# Designing a minibinder against an LpdD-like protein

The target was an LpdD-like chaperone-like domain-containing protein from Peptococcaceae, and the sequence used may represent one domain of it. Its binding site combined a largely hydrophobic face of beta strands, an exposed strand edge available for backbone hydrogen bonds, and flanking loops.

Target sequence: MAKSSTIQLATGSGRFRISLLLYDTGSGLHGFLVGGDKPHVGGVVLALPRPSLSGHGVGVDCYITPVPGHKDTEVARPLAEKLARVLNQVVVISAGIHLEKLSPDELVQVEEGCDSLAVQALAALRSS

Starting minibinder, 73 residues: SFLEAIEEDLDALEEEIKERAKKGEPPLYIYHDDGKPRPITDGKELALELVKEAREALEILMKEEEEEEEEEQ

Predicted starting complex, target first:
């Protein structure tokens, strides 16, 4: 039986440091994806796993509040989706990555960092 | 602390959700496989439930922070 655990991970440095804090609260996997110039939460993502529409594997529907298109929730959505798909569990991520004046290359690096955090989280959850 | 700052952010998010619903603006969106957001115009209650779940998770984090501080002393 896996232990109930708190997972705390971070990637990047300086203004690009992003932290992922995860807990299993009994209603699913819940967490915070925060960082940037000033940590804050600007939105929440709910990732719901379901049977894939093609009939093979796990698909995921994501709910986002309050609005789409903010960088913090748009970065969090693929992370939440990957966690939900791989674990076949409900995932809720509260997201707040406030980074002013990101270049496209910097946004890609942030996105890659968040995917790395998801991979690291999955590894930690599997080994406990 | 950083966790206390998040609590203030959740309060602000709750108010934004209520304000959007009052204005008739969708407070919740869903993404399916095609990556395009679709509004859920009657989604106020689910949106508020998500903030409530975030607040519950935050309470857990704050309790663990307190326990870690006690152990370090």
């Amino acid at each position: 039986m896996a232990k109930s655990s708190t997972i705390q991970l971070a990637t990047g440095s300086g203004r690009f440091r992003i932290s992922l804090l995860l807990y299993d609260t009994g209603s699913g996997l819940h967490g915070f994806l925060v960082g940037g110039d000033k940590p804050h939460v600007g939105g929440v993502v709910l990732a719901l796993p379901r049977p894939s529409l093609s009939g093979h594997g796990v698909g995921v529907d994501c709910y986002i509040t309050p609005v789409p298109g903010h960088k913090d929730t748009e970065v969090a959505r693929p992370l939440a989706e990957k966690l939900a798909r791989v674990l076949n569990q409900v995932v809720v991520i509260s997201a707040g990555i406030h980074l002013e004046k990101l270049s496209p290359d910097e946004l890609v690096q942030v996105e890659e960092g968040c995917d790395s955090l998801a991979v690291q989280a999955l590894a930690a959850l599997r080994s406990s | 602390s950083f966790l206390e700052a998040i609590e203030e952010d959740l309060d602000a998010l709750e108010e934004e959700i209520k304000e959007r619903a009052k204005k008739g603006e969708p407070p919740l969106y869903i993404y399916h496989d095609d990556g395009k957001p679709r509004p859920i115009t009657d989604g106020k209650e689910l949106a508020l439930e998500l903030v409530k779940e975030a607040r519950e998770a935050l309470e857990i984090l704050m309790k663990e922070e307190e326990e870690e501080e006690e152990e370090e002393q």

The binder's first helix ran from target L21 and F32, past the loop carrying target H40 and V41, to target P66 and V67. A short binder strand paired with the target's edge at C62 and I64, and the second helix lay across target V44, H30 and Y23.

All structures and binding effects described here were predicted by computation, with no experimental measurement. Each mutant was made from, and compared with, the current lead, meaning the best design up to that point. Edits always refer to binder residues.

## The paired strand and the helices beside it

The first mutant was Y31->M + A47->L + E53->D. On the binder's strand, Y31 had paired with the backbone of target C62, rested against I64, P68 and R77, and hydrogen-bonded to E74. In the second helix, A47 had touched target T65, and E53 target H30. Predicted affinity decreased sharply. M31 kept the backbone pairing and target R77 but lost its other partners, while L47 added target V44 and D53 stayed on target H30. Losing the ring or crowding position 47 could each have contributed.

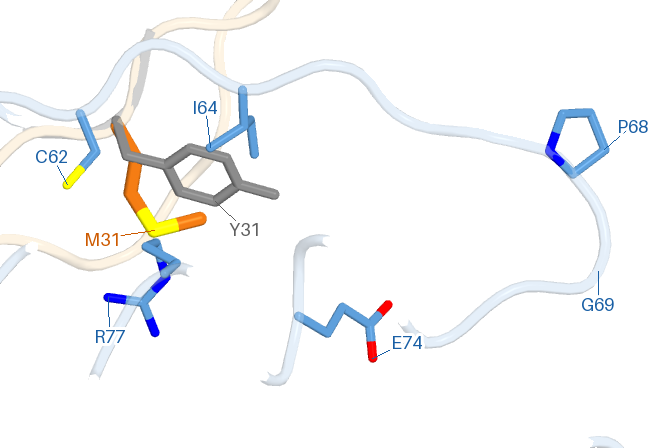
Y31->M, with the old side chain in gray, the new one in orange, and target residues including C62, I64, E74 and R77 in blue. Only one of the repeated predictions is pictured each time, with dashes for its possible hydrogen bonds; the text goes by what most predictions agree on, which may be fewer bonds.

L3->W + R20->L changed both ends of the first helix, where L3 had no consistent partner and R20 had leaned on target V67. This mutant was a better predicted binder and became the current lead. W3 reached target L21, whereas L20 only grazed target P66 and V67. The large indole plausibly covered more of the hydrophobic face, although neither edit was tested alone.

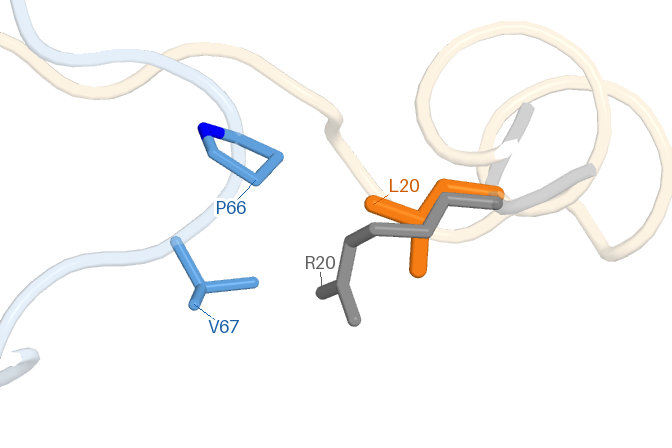
R20->L beside target P66 and V67.

Next came E16->R + L20->F + L46->I. Binder E16 had rested on target P66, L20 had skimmed the same loop, and the binder's L46, in the second helix, had touched target Y63. The combination was predicted to weaken binding. F20 settled against target V67, but R16 only brushed target G42 and V67, and I46 had no lasting contact. Binder W3 and L61 also left target L21, so the scattered losses may have outweighed the gains.

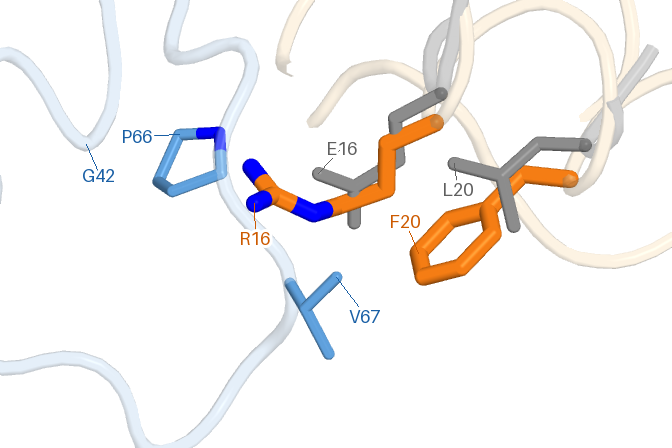
L20->F and E16->R near target G42, P66 and V67.

In D9->A + P27->V + L58->A, the first edit removed a side chain that had hydrogen-bonded to target H40 and the backbone of V41. Binder P27, in the loop before the strand, had made a backbone hydrogen bond to target T65, and L58 in the second helix had touched target F32. Predicted affinity increased, and all three edits were carried forward. A9 lay against target H40 and V41, V27 preserved the backbone bond, and A58 still met target F32, now joined by binder W3. A smaller residue at 58 may have let the helices fit better around that ring.

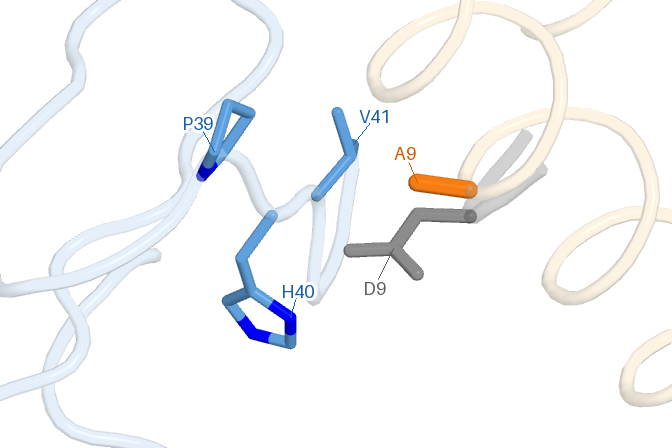
D9->A at the target loop containing P39, H40 and V41.

L20->F + I40->Y introduced two aromatic rings. L20 had been at the fringe of target P66 and V67, and binder loop residue I40 had touched target Y63. Predicted affinity was essentially unchanged, and the current lead stayed. F20 made fuller contact with both target loop residues, and Y40 remained on target Y63. Extra bulk at these margins apparently offered little.

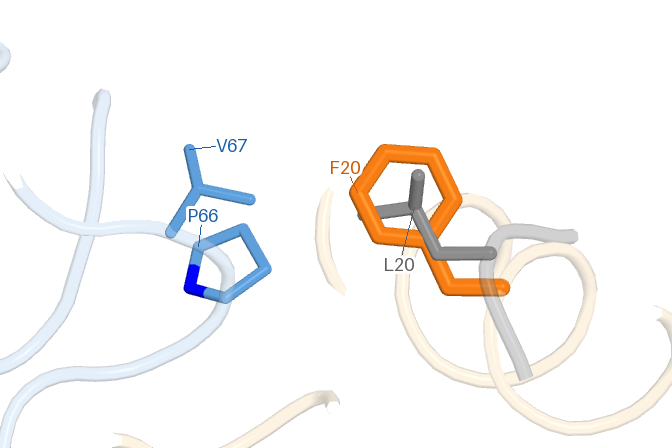
L20->F alongside target P66 and V67.

I30->F + A58->L enlarged a strand residue that had sat against target D61 and Y63, and restored leucine where alanine had met target F32. The pair came out behind in the prediction. Both new side chains kept those partners, but binder W3 lost target F32. This fitted the idea that leucine at 58 competed with the tryptophan for room, though a cost from F30 could not be excluded.

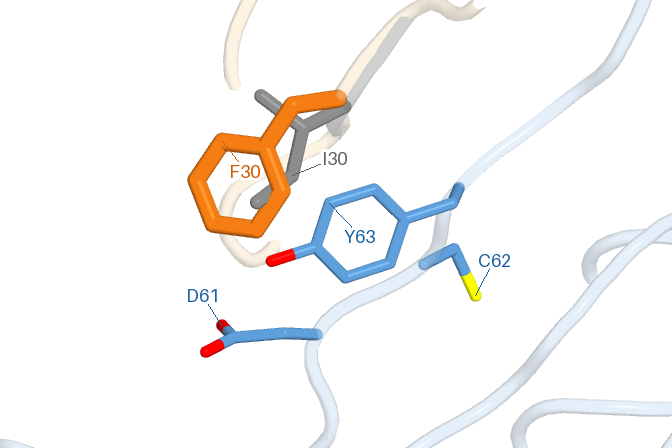
I30->F against target D61, C62 and Y63.

## The second helix and the binder's loops

T41->V + I60->V altered a binder loop residue with no regular target contact and a second-helix residue that had touched target Y23. The mutant was expected to be a stronger binder, and both valines entered the current lead. V41 of the binder still had no stable partner, V60 stayed on target Y23, and binder L10 gained target F32. These small contact changes did not clearly explain the improvement.

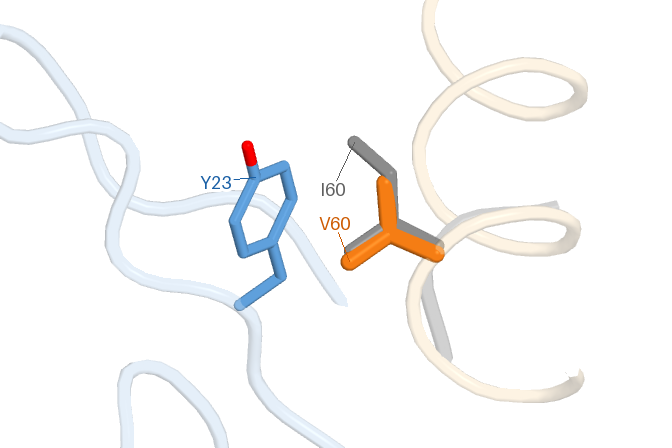
I60->V next to target Y23.

V27->Y + A54->V followed. The backbone of V27 had bonded to target T65, while A54 in the second helix had been just within reach of target F32 and S94. This was a much poorer predicted binder. V54 gained packing against target F32 and V44, but Y27 lost the hydrogen bond, and binder F2, L10 and L13 each gave up contact with part of the site. Added bulk at either position may have shifted the first helix.

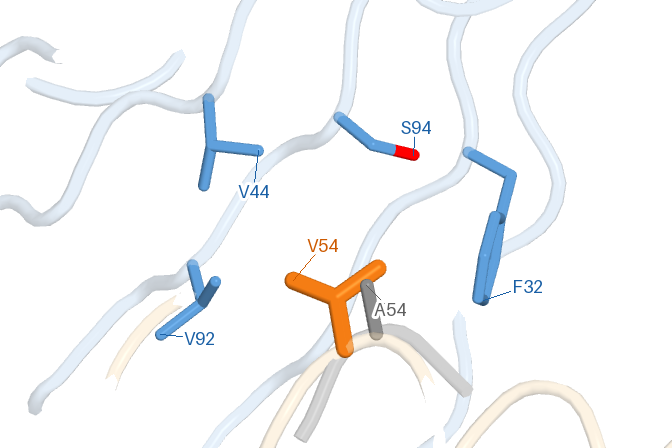
A54->V among target F32, V44, V92 and S94.

## The middle of the first helix and the strand edge

L13->T + Y29->M + A47->H involved both helices and the strand. L13 had lain against target G43 and P66, Y29 had paired with target I64 and covered P66 through P68, and A47 had faced target T65. Together the edits were predicted to weaken binding greatly. T13 formed hydrogen bonds to the backbone of target G42 and G43, and H47 bonded to target T65. M29 kept the pairing but lost target V67 and P68. Polar groups must shed water to enter an interface, and the new bonds perhaps failed to repay that cost and the lost packing.

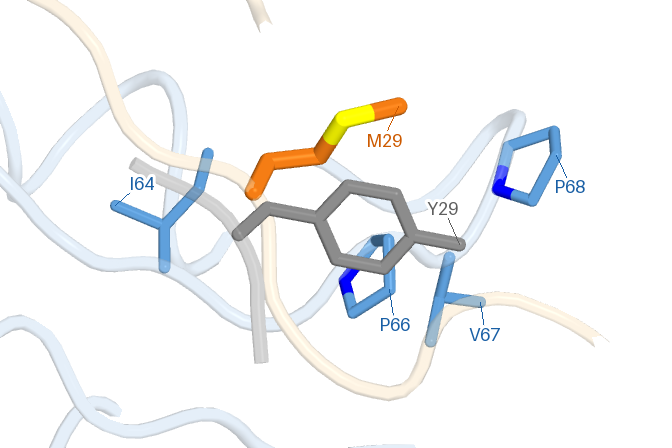
Y29->M with target I64, P66, V67 and P68.

I30->L + Y31->F stayed within the strand. I30 had touched target D61 and Y63, while Y31 had paired with target C62, contacted I64 and R77, and bonded to E74. The prediction put this mutant level with the current lead, so it was not adopted. L30 kept the same partners, and F31 retained the pairing and packing and added target P68. With the bond to target E74 gone, the ring seemed more important than its hydroxyl.

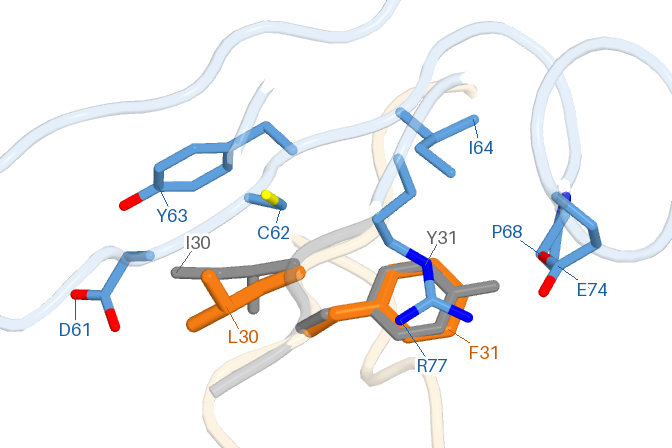
Y31->F and I30->L along target D61 to I64, with P68, E74 and R77.

L13->F + L61->K replaced the leucine on target G43 and P66, along with a second-helix leucine nestled among target T6, L21, Y23 and F32. Predicted affinity decreased. F13 spread across target V41 to V44, T65 and V67. K61 bonded to target T6 and kept Y23, but abandoned L21 and F32. A charge probably suited that hydrophobic patch poorly, and the ring at 13 may also have displaced its neighbors.

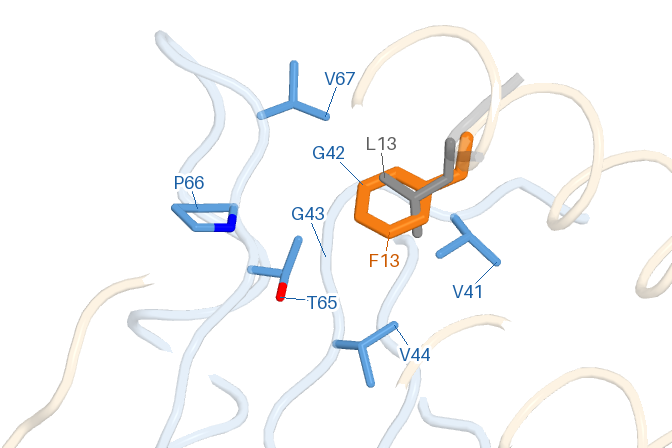
L13->F near target V41 to V44 and T65 to V67.

In L13->M + E53->Q, the old residues had touched target G43 and P66, and target H30, respectively. Predicted binding hardly moved, and neither edit was kept. M13 retained leucine's partners and added target V41, G42 and V44, while Q53 stayed on target H30. A flexible hydrophobic chain appeared acceptable at 13, and the charge at 53 seemed dispensable.

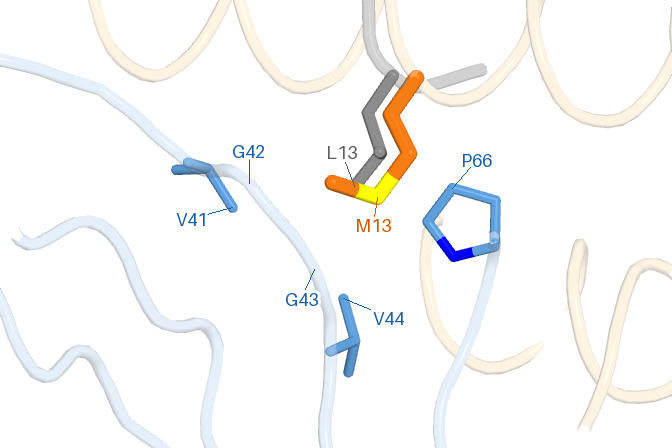
L13->M beside target V41 to V44 and P66.

L13->H + V27->M again changed the residue on target G43 and P66, this time with the one whose backbone had bonded to target T65. The mutant came out far behind in the prediction. H13 found no steady partner, and M27 lost the bond, only brushing target I64 to P66. Histidine may have been too polar and rigid for this spot, while methionine, like tyrosine earlier, may have been too large at 27.

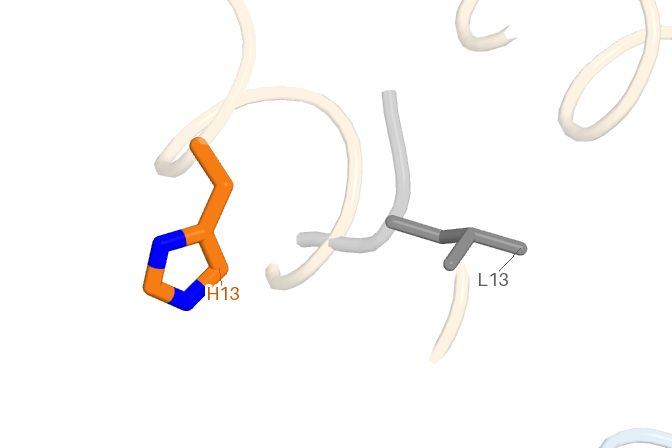
L13->H, with the old binder superimposed on the new pose and no target residue near enough to draw.

## Around the target's P66 loop and the helix ends

E16->L + P37->I changed two residues that had rested on target prolines: E16 of the first helix on P66, and P37 of a binder loop on P68. The result was expected to be a weaker binder. L16 touched target V67 instead, I37 only skimmed target I64, and binder L13 lost target G43 and P66. Added hydrophobicity apparently did not compensate for a disturbed fit around the target loop.

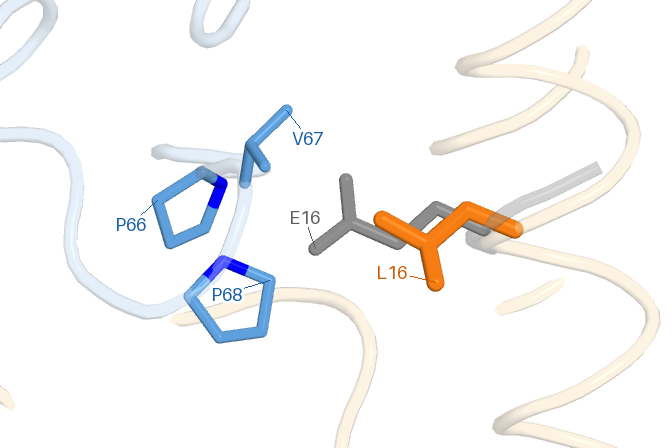
E16->L by target P66, V67 and P68.

L28->G + I30->M + Y31->W reworked the strand and its approach. L28 had touched target Y63, I30 target D61 and Y63, and Y31 target C62, I64, E74 and R77. Predicted affinity decreased steeply. G28 made only glancing contacts, although M30 kept its partners and added target C62. W31 preserved the pairing but not the bond to target E74. Glycine likely removed packing and loosened the backbone, and tryptophan may have been oversized.

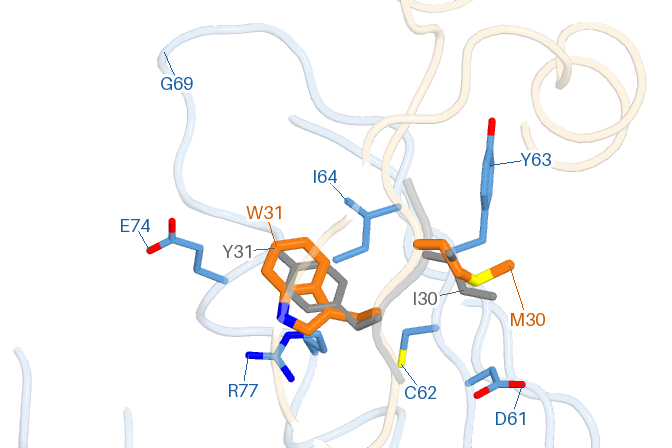
Y31->W and I30->M with target D61 to I64, E74 and R77.

F2->I + I17->R + E64->R edited both helices. Binder F2 had covered target L21, V34 and P39, I17 had grazed target T65 and P66, and E64 had hydrogen-bonded to target T6. A far poorer predicted binder resulted. I2 held no consistent contact, and neighboring W3 lost target L21. R17 met target T65 and bonded to the backbone of P66, while R64 moved to target Y23. Losing the aromatic anchor at the helix tip was a plausible cause, though either arginine could have contributed.

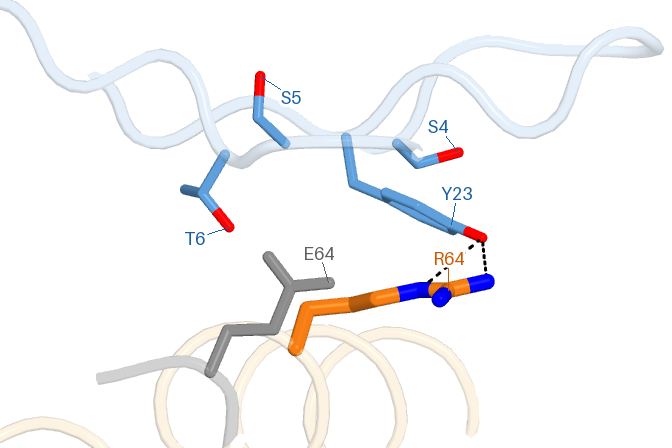
E64->R near target S4, S5, T6 and Y23.

L28->M + Y29->F replaced the leucine on target Y63 and the tyrosine that had paired with target I64 and covered P66 through P68. The prediction was about even, leaving the current lead in place. M28 touched target Y63 and T65, and F29 kept the pairing and both target prolines. Aromatic rings often stack well on proline, which may explain why the hydroxyl was not missed.

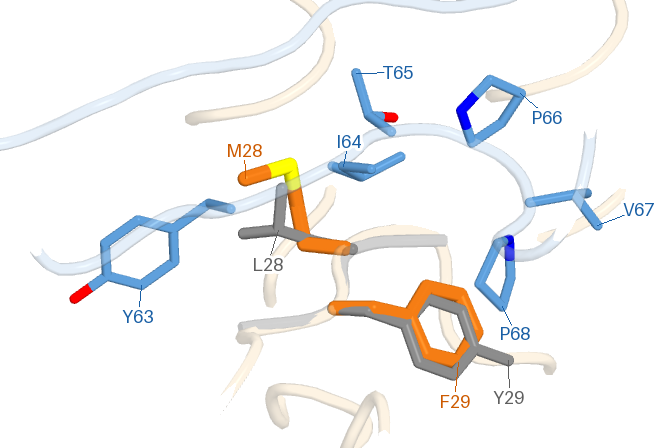
Y29->F and L28->M along target Y63 to P68.

## The target's V41 loop and the strand face

A9->D + E16->K restored aspartate where alanine had touched target H40 and V41, and reversed the charge of the residue on target P66. Predicted affinity stayed about the same, and the edits were not retained. D9 regained its hydrogen bonds to target H40 and the V41 backbone, while K16 still lay on target P66. Either residue seemed workable at 9, suggesting that the earlier gain involving D9->A owed more to its companion edits.

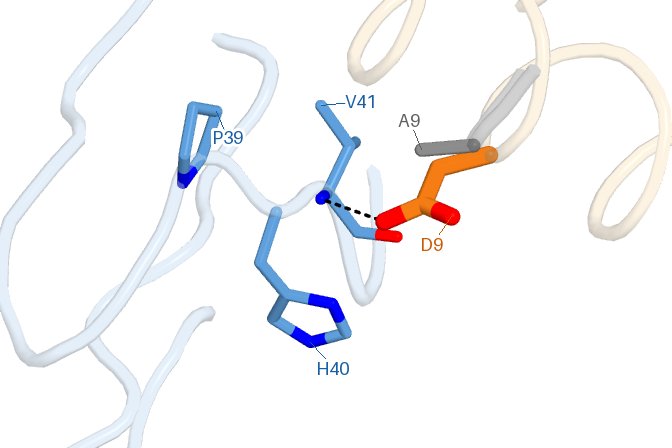
A9->D beside target P39, H40 and V41.

L10->M + L50->E changed a leucine in each helix. L10 had contacted target F32 and V41, and L50 had sat on target V44, L46 and V92. The pair was predicted to weaken binding severely. The mutant could not be placed reliably on the target, so its contacts were unknown. Forcing a carboxylate into a hydrophobic patch was the likeliest explanation, although that edit was not isolated.

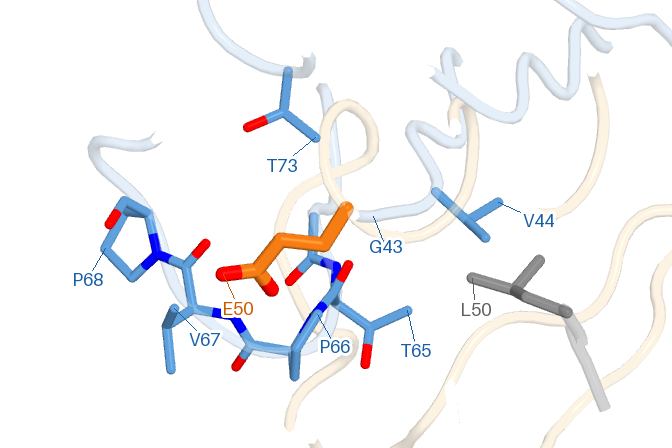
L50->E, overlaid on the earlier design's pose, with target residues including G43, V44 and I64 to P68.

## The interface as a whole

The best design overall was the mutant that introduced T41->V + I60->V, which also carried L3->W + R20->L and D9->A + P27->V + L58->A. It came out far ahead of the starting design in the prediction, and its interface was modelled with confidence.

Final sequence: SFWEAIEEALDALEEEIKELAKKGEPVLYIYHDDGKPRPIVDGKELALELVKEAREAAEVLMKEEEEEEEEEQ

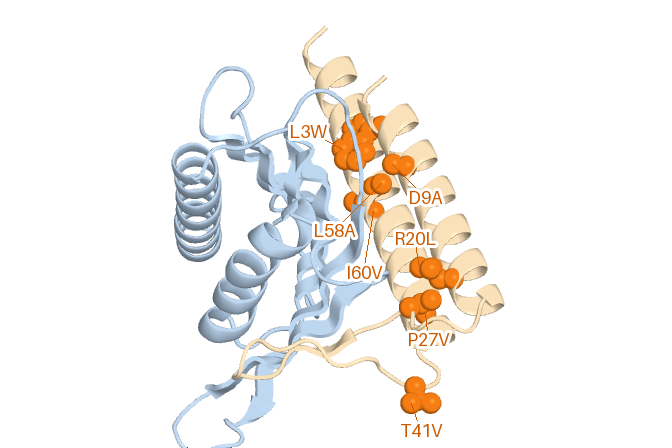
The final complex, with the target in pale blue, the binder in pale orange, and side chains that differ from the start as orange spheres.

Because every mutant combined edits, preferences at single positions remained inferences. On the target's hydrophobic face, the predictions favored aromatic binder residues F2 and W3 around target L21, with leucines at binder positions 10, 50 and 61. Position 13 suited leucine or methionine against target G43 and P66. Small alanines were favored at 47, 54 and 58, where the second helix approached the target closely, and valine sufficed at 60.

At the strand edge, the predictions favored backbone hydrogen bonds from binder positions 27, 29 and 31 to target T65, I64 and C62. These went with a compact residue at 27, aliphatic chains at 28 and 30, and tyrosine or phenylalanine at 29 and 31. Binder positions 9, 20, 40 and 53 allowed some variation.

The predictions argued against charges at binder positions 50 and 61, polar residues at 13, glycine at 28, and extra bulk at 27 or the close-fitting alanines. Above all, they favored keeping the hydrophobic packing and strand pairing intact over adding side-chain hydrogen bonds.